Client: My target is the UPF0178 protein CMN78_05270 from Spirochaetota: MKIWVDADSCPRKIREIISRAAKKRQVSTVFVADRILPLPSSPHIVQIQVEKGEGSTDRYIAAHIQSGDLAITRDVPLAYELAHLGGIVLDDSGNVFTKDNVGERLSARNFMRSLREGGVQPEVTKPLEVKDLVLFANSFDRELTRMQGGE

My starting design is a 70-residue minibinder: MTLAEKIARKMRRFLAEQREKFLERNGPGNVTEAEIREHLRREQEEPLQSFRENGHPELAREIKEALDRQ

The two are predicted to dock like this:
């Protein structure tokens, strides 16, 4: 079981949470980006630099993810693809997606977009907060425990 | 019409579209009414949860109430 991180879309603070957990739990973790990132040295942390260009990170992760692996991305199209390859996907708010539920998430995103485009929407009022980091960390820890404990 | 009522009306149309897509994807004879109802419940809940997460829990409640009145 591996953790795949779409590091191009992943905030620095989320990457730090992931890195600490990978070391503590000794879980093989692959960060994929089109540039070199400052990551801690660990036998459990691997950095893959892909070529620059649209979709390079997505193609690499999709080509290597195995059923039951965990992926971290906030790119909803990538999350949809990885979930259908058997991955469990978390976004940077701690939402968990599998092939059983990711279709509804995509549909909802399209609906919300249509409301914005039609002028029928409330104002956007919620920036990323420390609370969102805690929610991510808790979901991430829960998923790692489930996957390692076999529950 | 309130904002919640406008959104609820658009959401009813959205749910009707999701019902049709679900039936097309699975074949009408291959799903039960209970399965359809559960699918639509999930499709409804995701936008409502998005409103809650984006700081609009009261609007989400008002939208849900408007949907339930029908």
């Amino acid at each position: 079981m591996k953790i795949w991180v779409d590091a191009d879309s992943c905030p620095r603070k989320i990457r730090e949470i992931i890195s600490r957990a990978a070391k503590k739990r000794q879980v093989s973790t692959v960060f994929v980006a089109d540039r070199i990132l400052p990551l801690p040295s660990s036998p459990h942390i691997v950095q893959i630099q892909v070529e620059k260009g649209e979709g390079s990170t997505d193609r690499y992760i999709a080509a290597h993810i195995q059923s039951g692996d965990l992926a971290i991305t906030r790119d909803v199209p990538l999350a949809y693809e990885l979930a259908h390859l058997g991955g469990i996907v978390l976004d940077d708010s701690g939402n968990v997606f599998t092939k059983d539920n990711v279709g509804e998430r995509l549909s909802a995103r399209n609906f919300m977009r249509s409301l914005r485009e039609g002028g029928v929407q409330p104002e956007v009022t919620k920036p990323l907060e420390v609370k969102d980091l805690v929610l991510f960390a808790n979901s991430f820890d829960r998923e790692l425990t489930r996957m390692q404990g076999g529950e | 019409m309130t904002l919640a009522e406008k959104i609820a009306r658009k959401m009813r149309r959205f749910l009707a579209e999701q019902r049709e897509k679900f039936l097309e994807r699975n074949g009408p004879g291959n799903v039960t009414e209970a399965e359809i109802r559960e699918h639509l419940r999930r499709e409804q809940e995701e936008p409502l949860q998005s409103f809650r997460e984006n700081g609009h829990p009261e609007l989400a409640r008002e939208i849900k109430e408007a949907l339930d009145r029908q």

Where do they meet?

Consultant: Mainly along a target helix that runs from charged Glu104 and Arg105 to hydrophobic Ala108, Phe111, Met112 and Leu115. The binder's first two helices lie against it. Every residue we discuss numbered above 70 is the target's; the rest are the binder's. All structures and outcomes here are predicted, not measured.

Client: Does binding go down after Arg42Glu, in the second helix?

Consultant: Yes, predicted binding falls sharply. Arg42 forms a salt bridge with target Glu104, and glutamate would probably repel that residue, though the mutant cannot be placed reliably.

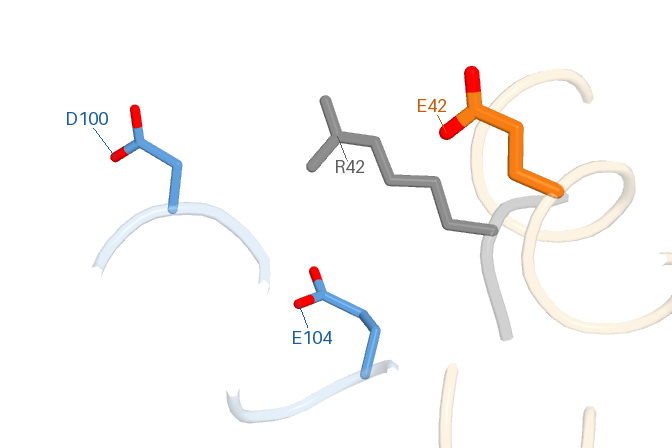
Arg42Glu near target Asp100 and Glu104, with the old side chain gray, the new one orange and target residues blue. In every panel, a dashed line is a polar contact in that particular model; the discussion ignores those that don't recur across predictions.

Client: Is binding worse or better with Arg42Lys?

Consultant: Neither; it is predicted to stay about level. Lysine loses the salt bridge and only grazes Glu104, so a positive charge nearby may be enough.

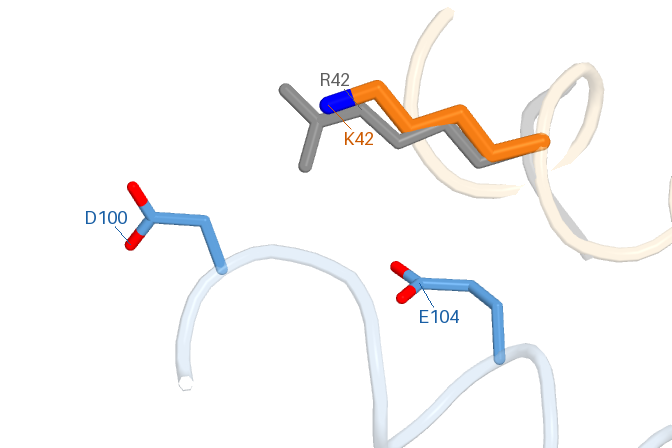
Arg42Lys near target Asp100 and Glu104.

Client: Does the Glu46Ala mutant hold on more tightly?

Consultant: Seemingly yes, by a large predicted margin, and it becomes the parent sequence. Alanine gives up a salt bridge to target Arg105 but still rests against Glu104. Removing a negative charge beside Glu104 may outweigh that loss.

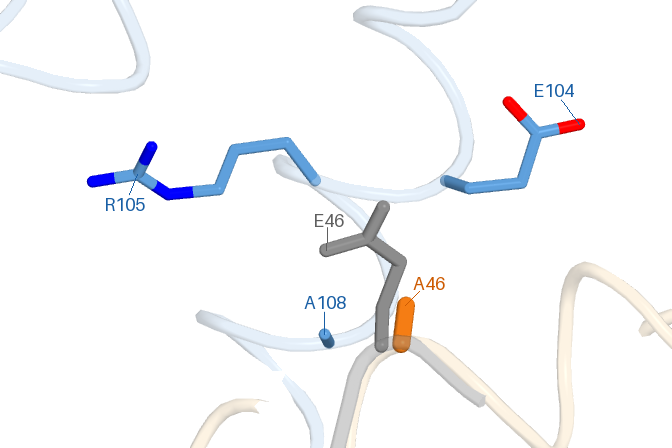
Glu46Ala with target Glu104, Arg105 and Ala108.

Client: Does Pro47Val give better affinity than the parent sequence has?

Consultant: Yes, better predicted affinity, so it is carried forward. Both residues contact target Ala108 and Phe111, but valine supplies the backbone hydrogen bond that proline cannot, which may steady the second helix. Elsewhere, Leu3 gains contact with target Val120, and Asn54 with Val124.

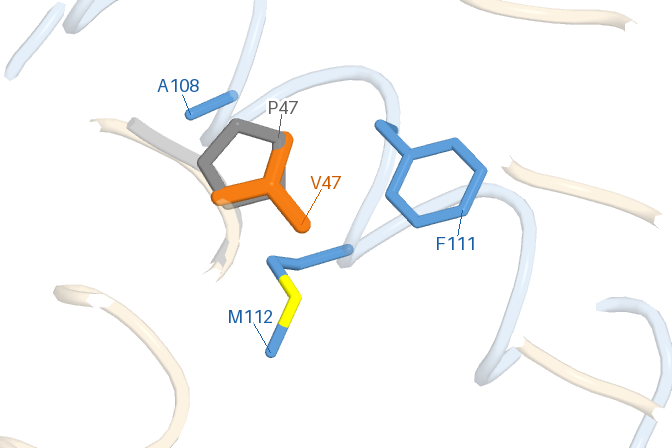
Pro47Val with target Ala108, Phe111 and Met112.

Client: Suppose Arg42His, Glu43Lys and Val47Ile come in together. What happens?

Consultant: Binding is expected to weaken greatly. Histidine loses arginine's salt bridge to Glu104 and its hydrogen bond to the target's Asp100 backbone. Position 43 trades Glu104 for a hydrogen bond to Ser107, while isoleucine keeps valine's partners. Losing the charge at 42 is a plausible cause, but it is not isolated.

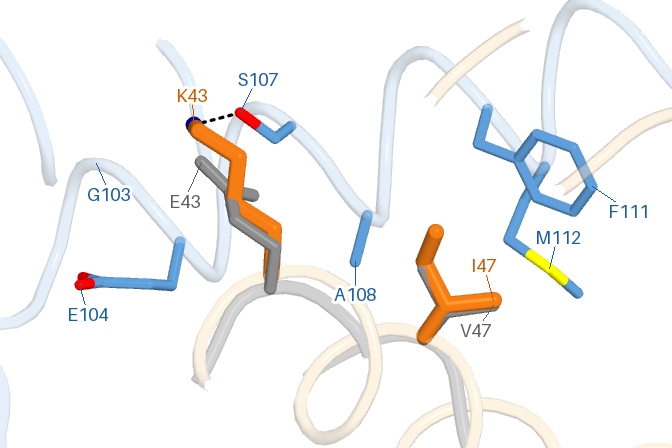
Val47Ile and Glu43Lys with target Glu104, Ser107, Ala108 and Phe111.

Client: Does binding drop after Val47Trp, Phe51Lys and Asn54Tyr?

Consultant: Yes, steeply in the prediction, which finds no dependable arrangement for the complex. In the parent sequence, Val47 meets Ala108 and Phe111, Phe51 meets Met112 and Leu115, and Asn54 meets Val124. Added bulk or a charge on this hydrophobic surface could be responsible.

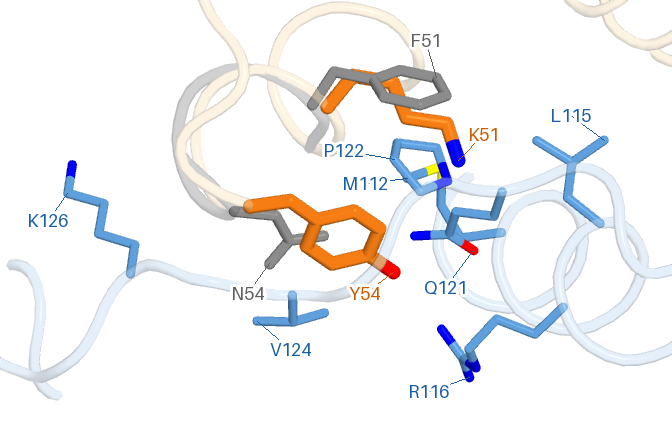
Asn54Tyr and Phe51Lys laid onto the parent's pose, near target Met112, Leu115 and Val124.

Client: Is Val47Ala worse or better?

Consultant: Far worse for computed binding. Alanine still touches Phe111 but no longer reaches Ala108, and binder Lys10 loses Phe111. Despite a new salt bridge from Glu53 to target Arg105, the smaller side chain seems to leave this spot underfilled.

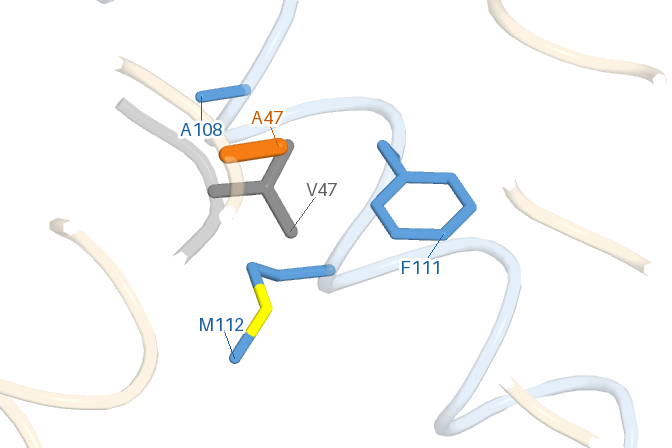
Val47Ala with target Ala108, Phe111 and Met112.

Client: Does a mutant with Phe14Tyr, Glu43Asn and Phe51Val grip more tightly?

Consultant: Seemingly not; its modelled grip loosens. On the first helix, Tyr14 keeps the ring's contacts with Ser107 and Phe111 and adds a hydrogen bond to the Ser107 backbone. However, Asn43 only brushes Glu104, and Val51 keeps Met112 but loses Leu115. The reduced packing may outweigh the new bond.

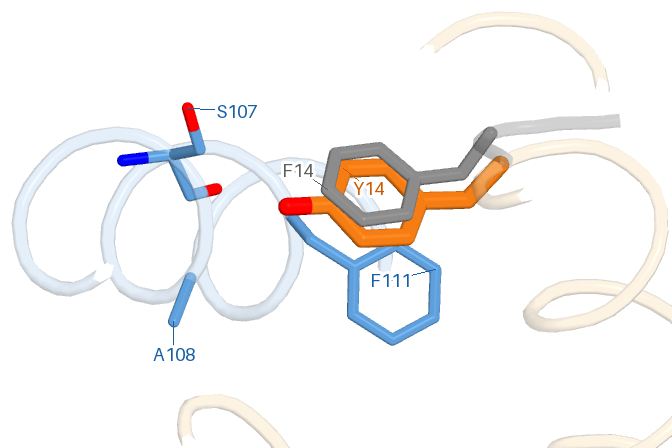
Phe14Tyr with target Ser107, Ala108 and Phe111.

Client: Do Ser50Met, Asn54Gln and His56Asp give better affinity than the parent sequence?

Consultant: Yes, predicted affinity improves, and all three join the parent sequence. Serine contacts only Met112, whereas the longer, flexible methionine also lies against Arg105, Ala108 and Arg109. Gln54 eases away from Val124, and Asp56, in the loop, gives up histidine's contacts with Pro122 and Glu123. Elsewhere, Ile7 gains Phe111 and His39 gains Glu104, while Leu3, Phe51 and Leu59 lose some packing. Methionine's reach may help, but the gain belongs to the set.

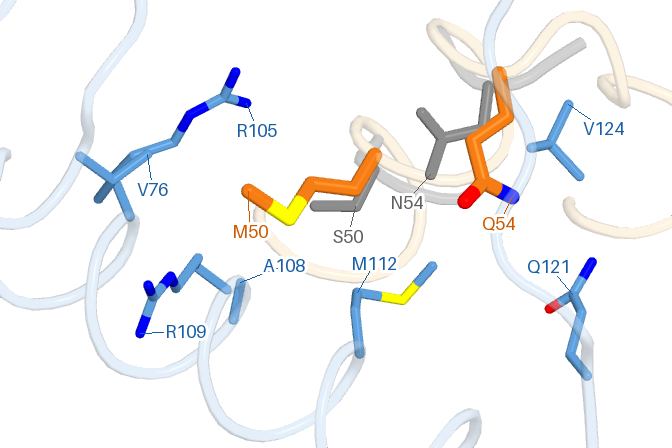
Ser50Met and Asn54Gln with target Arg105, Ala108, Arg109, Met112 and Val124.

Client: Suppose Gly55Pro goes into that loop. What happens to binding?

Consultant: Little change is expected, so glycine stays. Glycine scarcely reaches target Lys126, while proline settles against Val124, Thr125 and Lys126. Phe51 regains Leu115, but the new Ile7 and His39 contacts disappear, perhaps making an even trade.

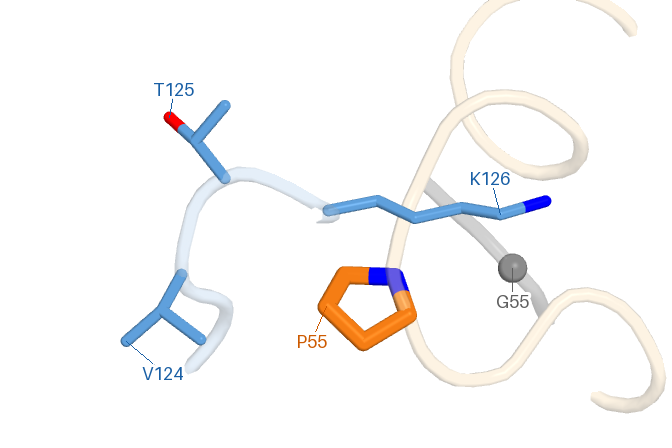
Gly55Pro with target Val124, Thr125 and Lys126.

Client: After Ile7Leu, Val47Ile and Glu53Asp, does binding go down?

Consultant: Yes, the predicted drop is large. Leu7 keeps Leu115 but loses Phe111, and Ile47 loses Ala108. The shorter Asp53 forfeits glutamate's salt bridge to Arg105 and hydrogen bond to Asn95. These substitutions preserve chemical character, so shape and reach probably matter, though their effects cannot be separated.

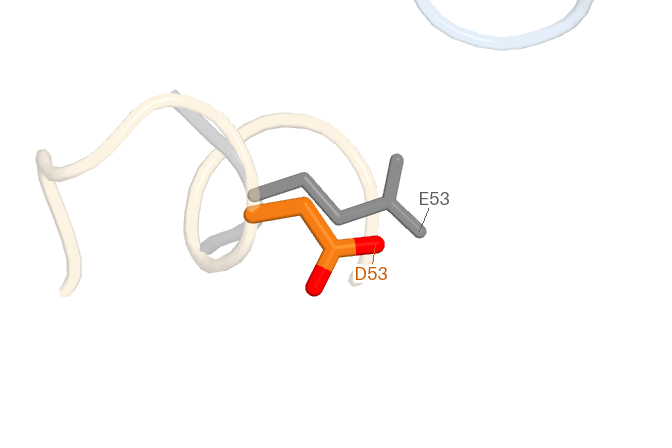
Glu53Asp, with the old binder laid onto the new pose and no target residue close enough to draw.

Client: Is binding worse or better with Arg42Tyr, Met50Phe and Gly55Asp?

Consultant: Much worse, as modelled. Tyr42 loses arginine's bonds to Asp100 and Glu104. Phe50 keeps methionine's partners, and Asp55 forms a salt bridge with target Lys126 but sits near negative Glu129. The result again fits a need for positive charge at 42, without proving it.

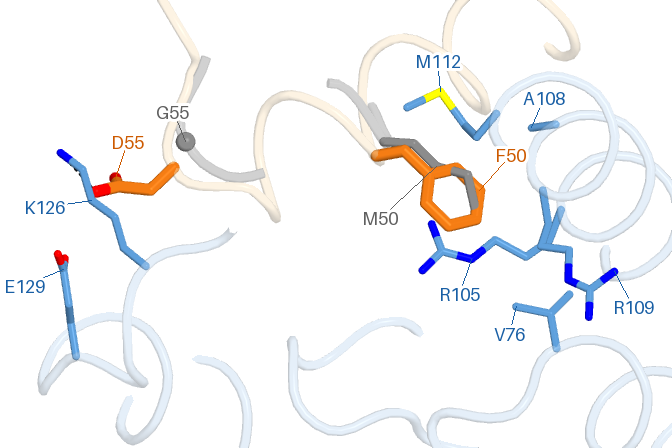
Met50Phe and Gly55Asp with target Arg105, Ala108, Arg109, Met112, Lys126 and Glu129.

Client: Does Lys10Leu, in the first helix, tighten the hold?

Consultant: Seemingly not; the predicted hold is similar, and lysine stays. Both side chains lie against target Phe111, Leu115 and Val120, suggesting that lysine contributes through its hydrocarbon stem more than its charge.

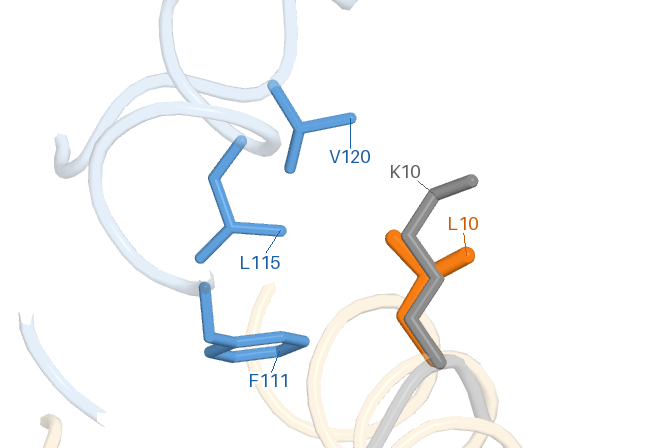
Lys10Leu with target Phe111, Leu115 and Val120.

Client: Does Leu59Gln, in the third helix, improve on the parent sequence's affinity?

Consultant: No, computed affinity is about equal, so leucine remains. It only skims target Gln121, and glutamine makes no lasting contact, so this position appears peripheral.

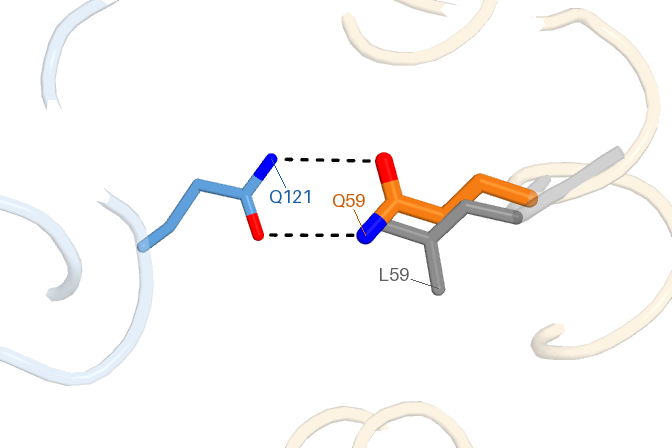
Leu59Gln near target Gln121.

Client: Suppose Gln18Thr, Met50Val and Phe51Asn are introduced. What then?

Consultant: Binding is predicted to weaken a great deal. Thr18 loses the hydrogen bond to target Ser107, although Glu43 picks one up. Val50 no longer reaches Ala108 or Arg109, and Asn51 keeps Met112 but loses Gln121. All three side chains are smaller, and together they probably cover the target helix less well.

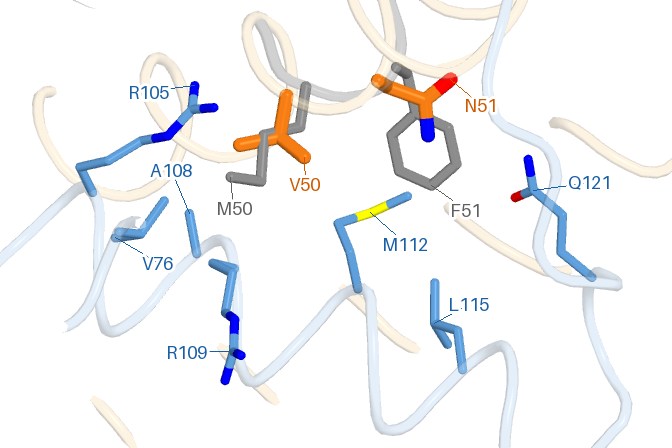
Met50Val and Phe51Asn with target Arg105, Ala108, Arg109, Met112 and Gln121.

Client: Does binding fall with Glu43Tyr?

Consultant: Yes, predicted binding falls a long way. Tyrosine removes a negative charge beside Glu104, keeps that contact and adds Ser107, which looks favorable. Ile7 loses Phe111 and His39 loses Glu104, but that also happens with Gly55Pro and Leu59Gln at no evident cost. The contacts do not explain this result.

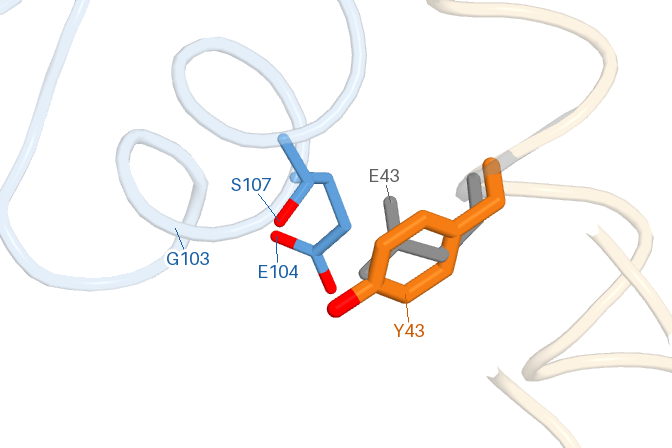
Glu43Tyr with target Gly103, Glu104 and Ser107.

Client: Which design ranks best overall?

Consultant: The one carrying Glu46Ala, Pro47Val, Ser50Met, Asn54Gln and His56Asp. Its interface is modelled with confidence, and it is predicted to bind far better than the start: MTLAEKIARKMRRFLAEQREKFLERNGPGNVTEAEIREHLRREQEAVLQMFREQGDPELAREIKEALDRQ

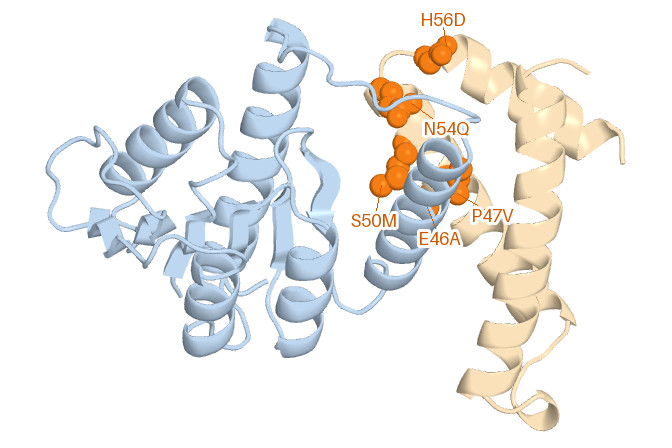
The whole final complex, with the target pale blue, the binder pale orange and side chains that differ from the start as orange spheres.

Client: So what does this target want from a binder?

Consultant: Around target Glu104, the predictions favor a positive side chain at binder position 42, either arginine or lysine, and small, neutral alanine at 46. Against Ala108 and Phe111 they favor valine at 47 over proline or alanine. The best design also covers Met112 with Met50 and Phe51, and reaches Arg105 with Glu53 and Ser107 with Gln18, though support for those comes only from combined substitutions. Ile7, Lys10, Met11 and Phe14 surround Phe111 with hydrocarbon, and leucine serves about as well at 10.

The predictions argue against glutamate at 42 or 46, tyrosine at 43 and, less certainly, smaller side chains at 50 and 51. They also favor judging each contact by its surroundings: giving up a salt bridge can accompany a large gain, as at 46, while adding contacts can change little, as with proline at 55.